Substitutions in a nanobody against a Neoehrlichia cytoskeletal protein

The target is a polymer-forming cytoskeletal family protein from Neoehrlichia, possibly a single domain of it: MIDFIECEAFVTHHGNNAQDVQYHGNVNVDYNGTFNTNLQLSSEDMVGTHVHVDGVIHINDNTPYLKIHGDIETSQGISTGTGTFYHDIAGRIDDENNIVFQYDGSSEDIKFLFPQV

The starting nanobody, numbered sequentially along its chain, is: QVQLQESGGGLVQAGGSLRLSCKASGIPVIRYIMTWYRQAPGKERELVALIQFLGITKTVDSVKGRFTISRDNVQNTVYLEMNNLKPEDTAVYYCNARLQGSEVDYWGQGTQVTVSS

Modelled complex:
Amino acid sequence: MIDFIECEAFVTHHGNNAQDVQYHGNVNVDYNGTFNTNLQLSSEDMVGTHVHVDGVIHINDNTPYLKIHGDIETSQGISTGTGTFYHDIAGRIDDENNIVFQYDGSSEDIKFLFPQV
Amino acid sequence: QVQLQESGGGLVQAGGSLRLSCKASGIPVIRYIMTWYRQAPGKERELVALIQFLGITKTVDSVKGRFTISRDNVQNTVYLEMNNLKPEDTAVYYCNARLQGSEVDYWGQGTQVTVSS
Repeated sequence: MIDFIECEAFVTHHGNNAQDVQYHGNVNVDYNGTFNTNLQLSSEDMVGTHVHVDGVIHINDNTPYLKIHGDIETSQGISTGTGTFYHDIAGRIDDENNIVFQYDGSSEDIKFLFPQV
Repeated sequence: QVQLQESGGGLVQAGGSLRLSCKASGIPVIRYIMTWYRQAPGKERELVALIQFLGITKTVDSVKGRFTISRDNVQNTVYLEMNNLKPEDTAVYYCNARLQGSEVDYWGQGTQVTVSS
């Protein structure tokens, strides 16, 4: 039986001439470091669009890295293509021993937080 | 019932090596932050090393390069490999388990390590 480590994840999409749109959810990461899930709009009034994220967390020289692929999908599961991203993000361990991945980009911001307490 | 049982302590000459074991029952060590603490006579208990999600480790500066924490998920056991031991490493060593995102922790009874000069 494979157990999971749960993290809280945020993806903020930066729209041209529009307000940022944030997607949020819990991501279950298995002990091989893999995940595959949908993040929902922070407002439940915007049902029908989500960000699909999949990828892997791996360790190199005691440093965690997040390889993440994401795409904005409609409720029918159709990729828009214009919301597709791929990043390899170096993580850090904060003062409370949480594992934090943070990427601040021109098209999107990404945050994965693994709370340890 | 959660139980942590330390073993592997003893008397060793300075420069020597020991391996401590912490066998857990009632919890899977891969799910928990597993920490070794030590307490010398007349001193406060101090963190020595921990291992957490995906095997990421943290080791205090005073033992860095000499002590290595590891785990065996099949045997449900956490180890502390102690090399180049010094008299100031003399202490009772305790195993601690804390569930991610929880205030609940568990303690072993401890194992004595004595390093003679």

All structures and binding outcomes described here are computational predictions, and none has been measured.

The first step changes G to Q at position 55 in the binder's CDR2, where the glycine grazes target N62. Introducing this substitution lowers predicted affinity, and no reliable pose emerges. The loop may need the small size or backbone freedom of glycine.

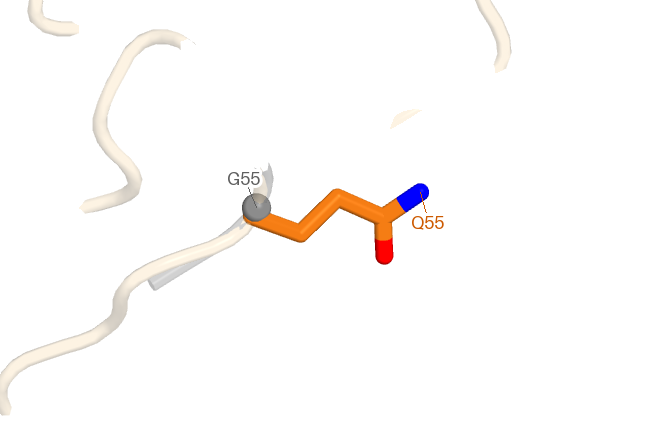
G to Q at position 55, overlaid on the earlier pose, with the old side chain gray, the new one orange and no target residue (blue in other close-ups) near enough to draw. The close-ups each come from a single predicted structure, whose polar contacts are dashed; only those that persist from model to model count as bonds in the text.

Again from the starting design, S becomes E at position 102 in CDR3, where the serine brushes target V117. The substitution leaves predicted binding about the same and is not kept. The glutamate finds no lasting partner, suggesting a peripheral position.

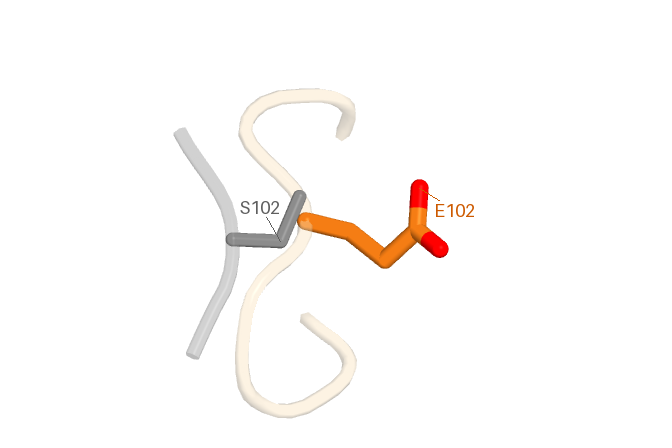
S to E at position 102, with no target residue near enough to draw.

In CDR1, I to G at position 30 removes a side chain that rests against target Y31. Predicted affinity falls, and the binder cannot be placed with confidence. The lost hydrophobic contact probably helps anchor this loop.

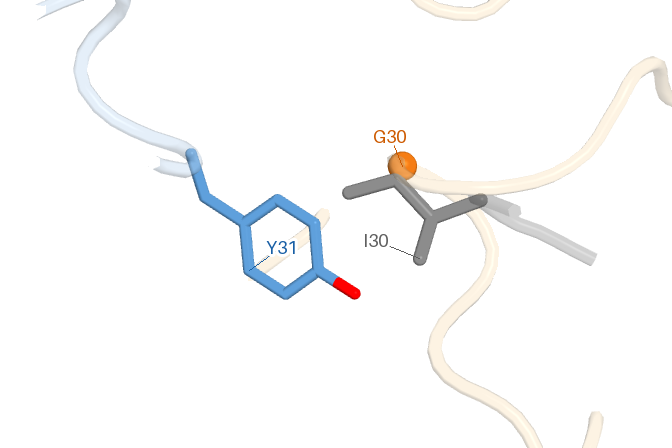
I to G at position 30, with target Y31.

The next step is L to F at position 50, a CDR2 residue with no consistent target contact. Following it, the complex shows essentially unchanged predicted binding, and the starting design stands. The ring reaches target I93, N97 and Q116, and binder K58 also meets I93, so added contact does not guarantee a gain.

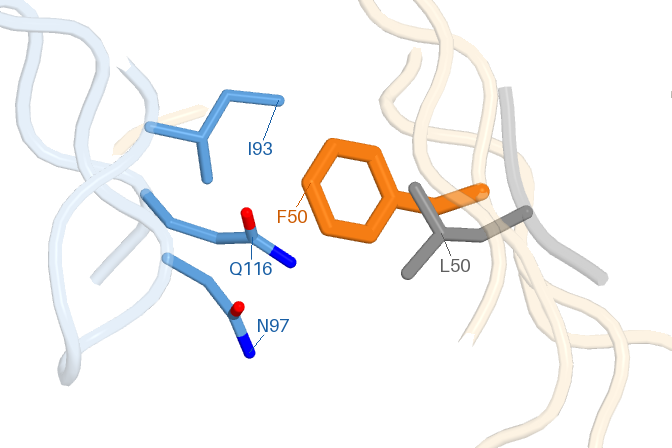
L to F at position 50, with target I93, N97 and Q116.

One step combines I to W at position 30, I to N at position 33 and L to R at position 99. The isoleucines lie against target Y31 and Q116 respectively, while the CDR3 leucine has no steady partner. The predicted effect is favorable, and this becomes the best design so far. Binder W30 spreads across target D3, I5, D30 and Y31, N33 hydrogen-bonds to target Q116, and R99 makes only glancing contact. Binder L54 gains packing on target I5, I99 and F114, while binder I56 and Q100 lose packing on target I59 and P115. The broad indole ring may help, but this step cannot apportion credit.

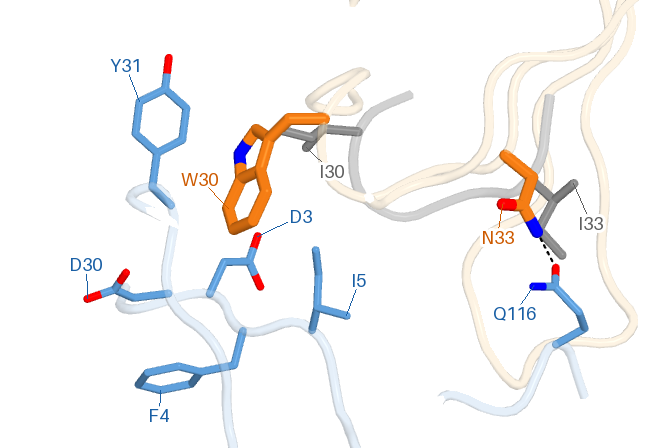
I to W at position 30 and I to N at position 33, with target D3, F4, I5, D30, Y31 and Q116.

On this new background, CDR3 receives Q to N at position 100, G to L at position 101 and S to R at position 102. The glutamine hydrogen-bonds to the backbone of target E6 and P115, the glycine pairs with the backbone of target Q116, and the serine skims that residue. Introducing the set lowers predicted affinity, so it is dropped. The new residues make faint contact at most, and binder N33 loses its bond to target Q116. The missing hydrogen bonds plausibly explain the decline, though no single substitution can be blamed.

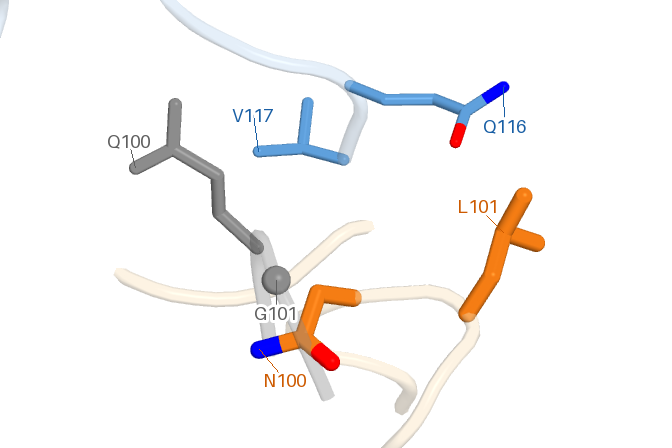
Q to N at position 100 and G to L at position 101, with target Q116 and V117 and the old binder overlaid on the new pose.

G to R at position 101 alone replaces the glycine that pairs with the backbone of target Q116. This improves predicted binding and is carried forward. The arginine preserves the backbone bond, lies along target P115 and V117, and forms salt bridges with target E6 and E8. A long, positive side chain appears well matched to these acidic strand residues.

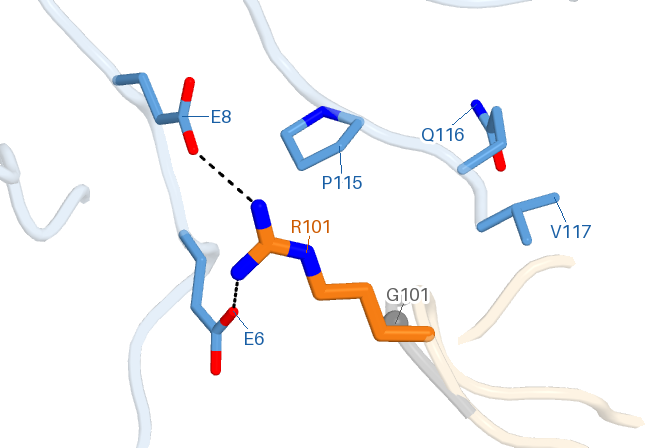
G to R at position 101, with target E6, E8, P115, Q116 and V117.

In CDR2, F to N at position 53 replaces a ring nestled against target I5, I99, F114 and Q116. Predicted affinity falls sharply, with no dependable pose. A small polar amide is probably a poor partner for this largely hydrophobic patch.

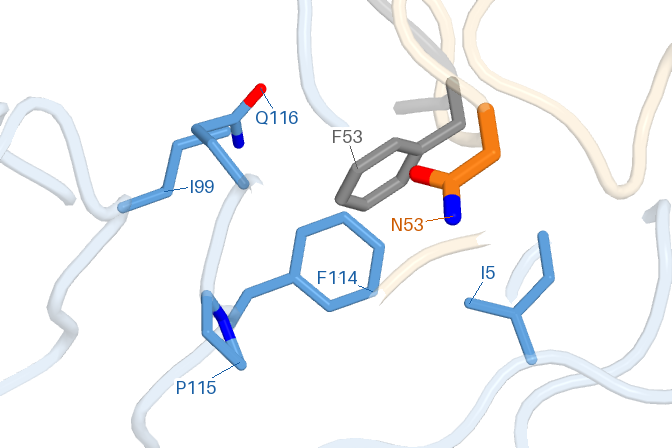
F to N at position 53, with target I5, I99, F114, P115 and Q116.

R to M at position 31 alters a CDR1 residue that lies across target D3, F4 and I5 and hydrogen-bonds to the F4 backbone. Following the substitution, predicted binding is severely impaired and the pose becomes uncertain. Methionine offers a long chain but lacks arginine's charge and hydrogen-bond donors, which likely matter beside an aspartate and exposed backbone.

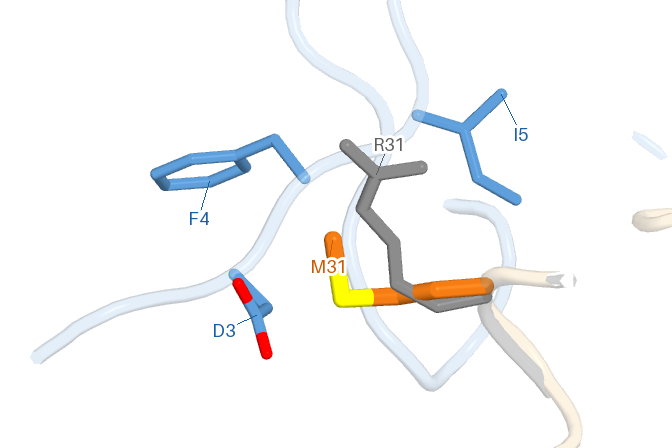
R to M at position 31, overlaid on the earlier pose, with target D3, F4 and I5.

F to I at position 53 revisits the ring that contacts target I5, I99, F114 and Q116. The predicted effect is favorable, giving a new best design so far. Isoleucine retains contact with target I5, F114 and Q116 but not I99. Taken with the asparagine result, this suggests a need for hydrophobicity without aromaticity, although the contacts do not explain the gain itself.

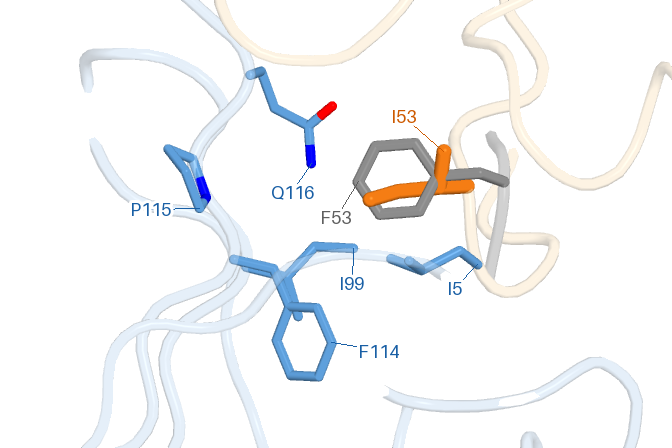
F to I at position 53, with target I5, I99, F114, P115 and Q116.

The following step joins P to K at position 28, G to A at position 55 and T to F at position 57. The CDR1 proline grazes target D3, the glycine grazes target N62, and the CDR2 threonine hydrogen-bonds to N62. Introducing these substitutions greatly lowers predicted affinity, leaving no credible pose. Altered loop shape or the loss of the threonine hydroxyl could each contribute.

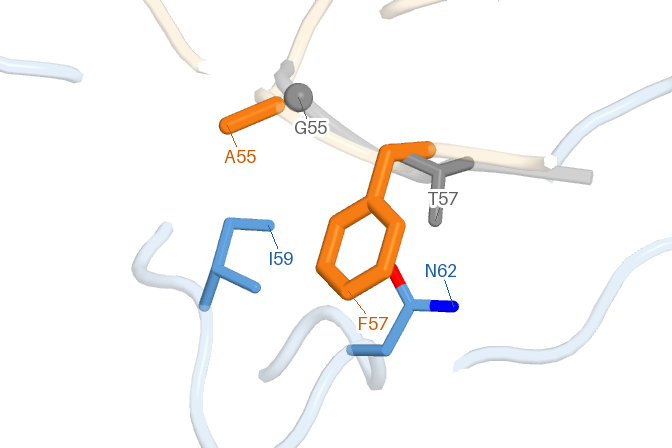
T to F at position 57 and G to A at position 55, with target I59 and N62.

Another step makes R to Y at position 31, T to R at position 57 and R to Y at position 99. In the best design so far, R31 forms a salt bridge with target D3, T57 bonds to target N62, and R99 brushes target F4 and Q116. The combination strongly impairs predicted binding. Binder Y31 contacts target I2, F4 and I5 without the salt bridge, R57 keeps only the backbone bond to target N62, and Y99 skims target I2. Binder Q52 and Q100 also lose bonds to the backbone of target N97 and P115. These polar losses may be responsible, but the substitutions cannot be separated.

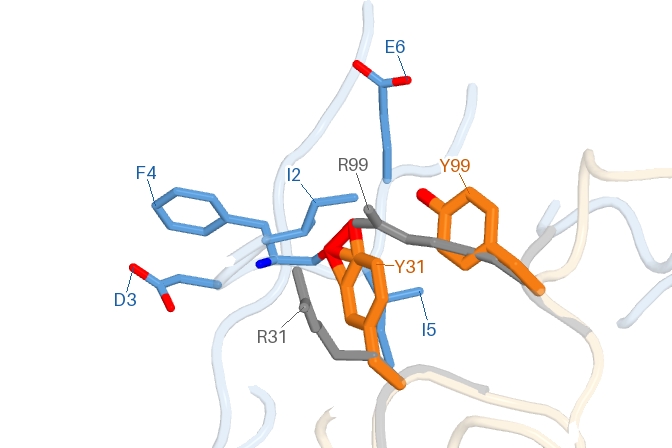
R to Y at positions 31 and 99, with target I2, D3, F4, I5 and E6.

W to I at position 30 restores the starting residue in place of a ring covering target D3, F4, I5, D30 and Y31. Predicted affinity drops steeply, and no trustworthy pose remains. This isolates the tryptophan's value in the present background, and agrees with the glycine result in suggesting that the site rewards bulk.

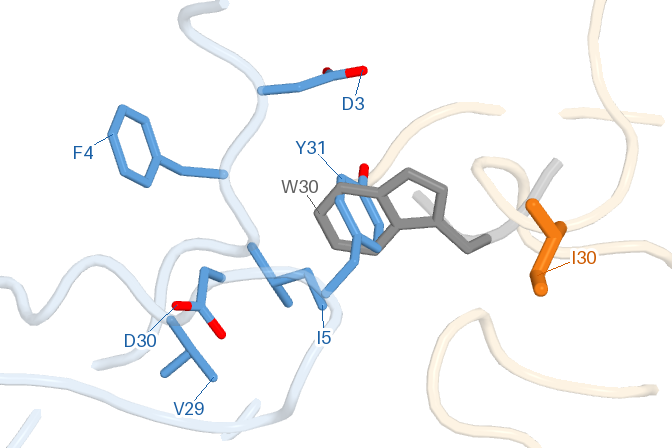
W to I at position 30, with target D3, F4, I5, V29, D30 and Y31.

N to F at position 33 replaces the CDR1 amide that hydrogen-bonds to target Q116. Following it, the complex shows impaired predicted binding. The ring sits against Q116 but cannot reproduce the bond, a loss that apparently outweighs the salt bridge binder R101 regains with target E6.

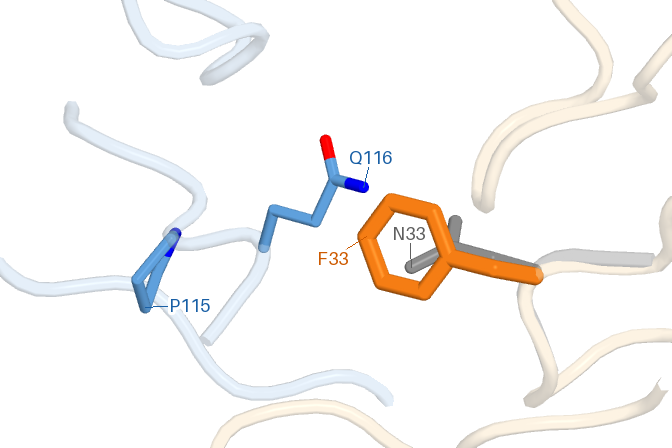
N to F at position 33, with target P115 and Q116.

I to H at position 56 changes a CDR2 residue lodged among target I59, P64, I93 and I99. The predicted effect is strongly detrimental. Of these partners histidine keeps only I93, although binder Q52 now meets target I99. A flat, polar ring seems ill suited to this aliphatic surface.

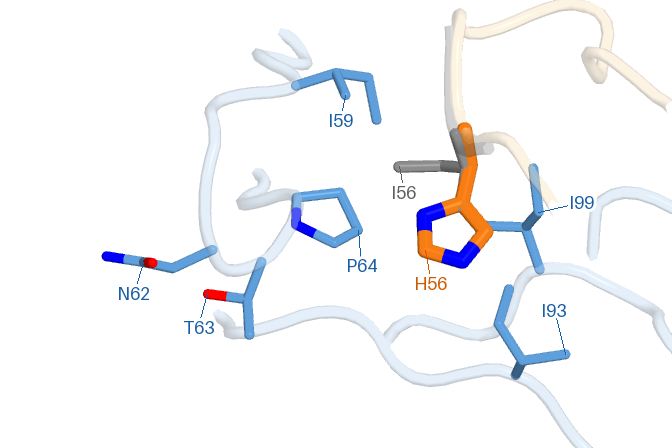
I to H at position 56, with target I59, N62, T63, P64, I93 and I99.

G to Y at position 55 returns to the glycine beside target N62. Introducing tyrosine greatly lowers predicted affinity, and the pose is unresolved. Every variant lacking this glycine fares worse, consistent with a tight turn or little room for a side chain.

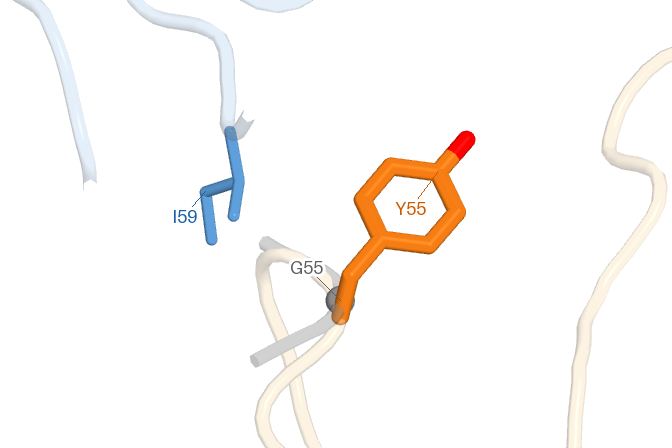
G to Y at position 55, with target I59.

Q to K at position 100 replaces the CDR3 amide that rests on target E6 and bonds to the backbone of E6 and P115. This severely impairs predicted binding. Lysine merely brushes target P115 and Q116, while binder N33, Q52 and R101 lose their links to target Q116, N97 and E8. Since the variant with the shorter asparagine also loses the backbone bonds, both the reach and the amide of glutamine probably matter.

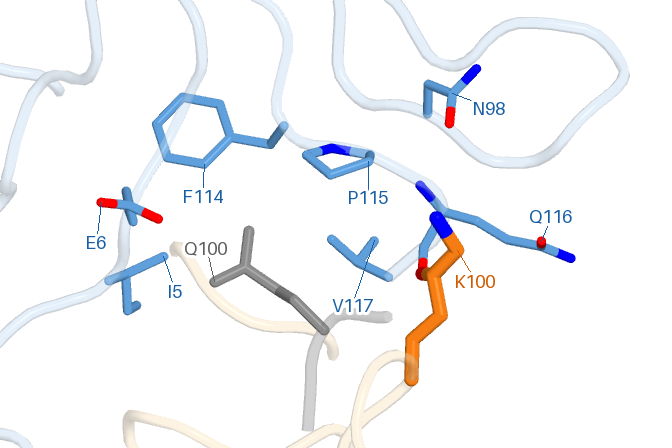
Q to K at position 100, with target I5, E6, N98, F114, P115, Q116 and V117.

The best design overall carries W30, N33, I53, R99 and R101. It is predicted to bind far better than the starting nanobody, with moderate confidence in its modelled interface. Its sequence is: QVQLQESGGGLVQAGGSLRLSCKASGIPVWRYNMTWYRQAPGKERELVALIQILGITKTVDSVKGRFTISRDNVQNTVYLEMNNLKPEDTAVYYCNARRQRSEVDYWGQGTQVTVSS

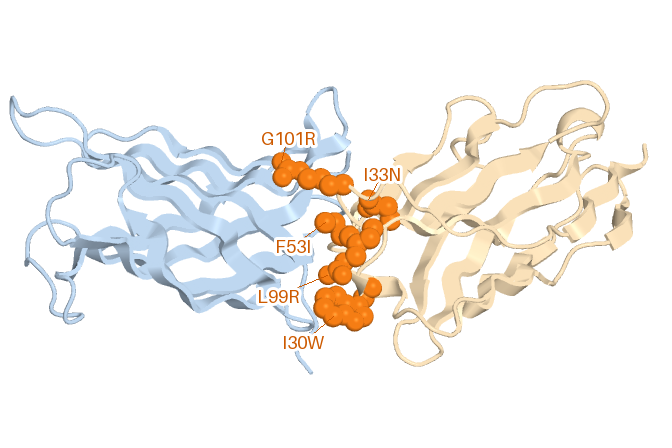
The whole final complex, with the target pale blue, the binder pale orange and side chains that differ from the start as orange spheres.

For this target, the predictions favor a hydrophobic center bordered by specific polar contacts. Binder I53, L54 and I56 cover the patch formed by target I5, I57, I59, P64, I93, I99 and F114, with glycine retained at binder position 55. CDR1 is best served by a large aromatic at position 30 against target Y31 and its neighbors, arginine at 31 beside target D3, and a hydrogen-bonding amide at 33 for target Q116. In CDR3, the predictions favor glutamine at 100 to engage the target backbone and arginine at 101 to reach the acidic E6 and E8 region. Binder Q52, T57 and K58 add hydrogen bonds to target N62 and N97, though none is tested alone, while positions 50 and 102 tolerate the single substitutions tried. The changes to avoid are polar residues at 53 or 56, a side chain at 55, a smaller residue at 30, and replacements that give up the polar contacts at 31, 33 or 100.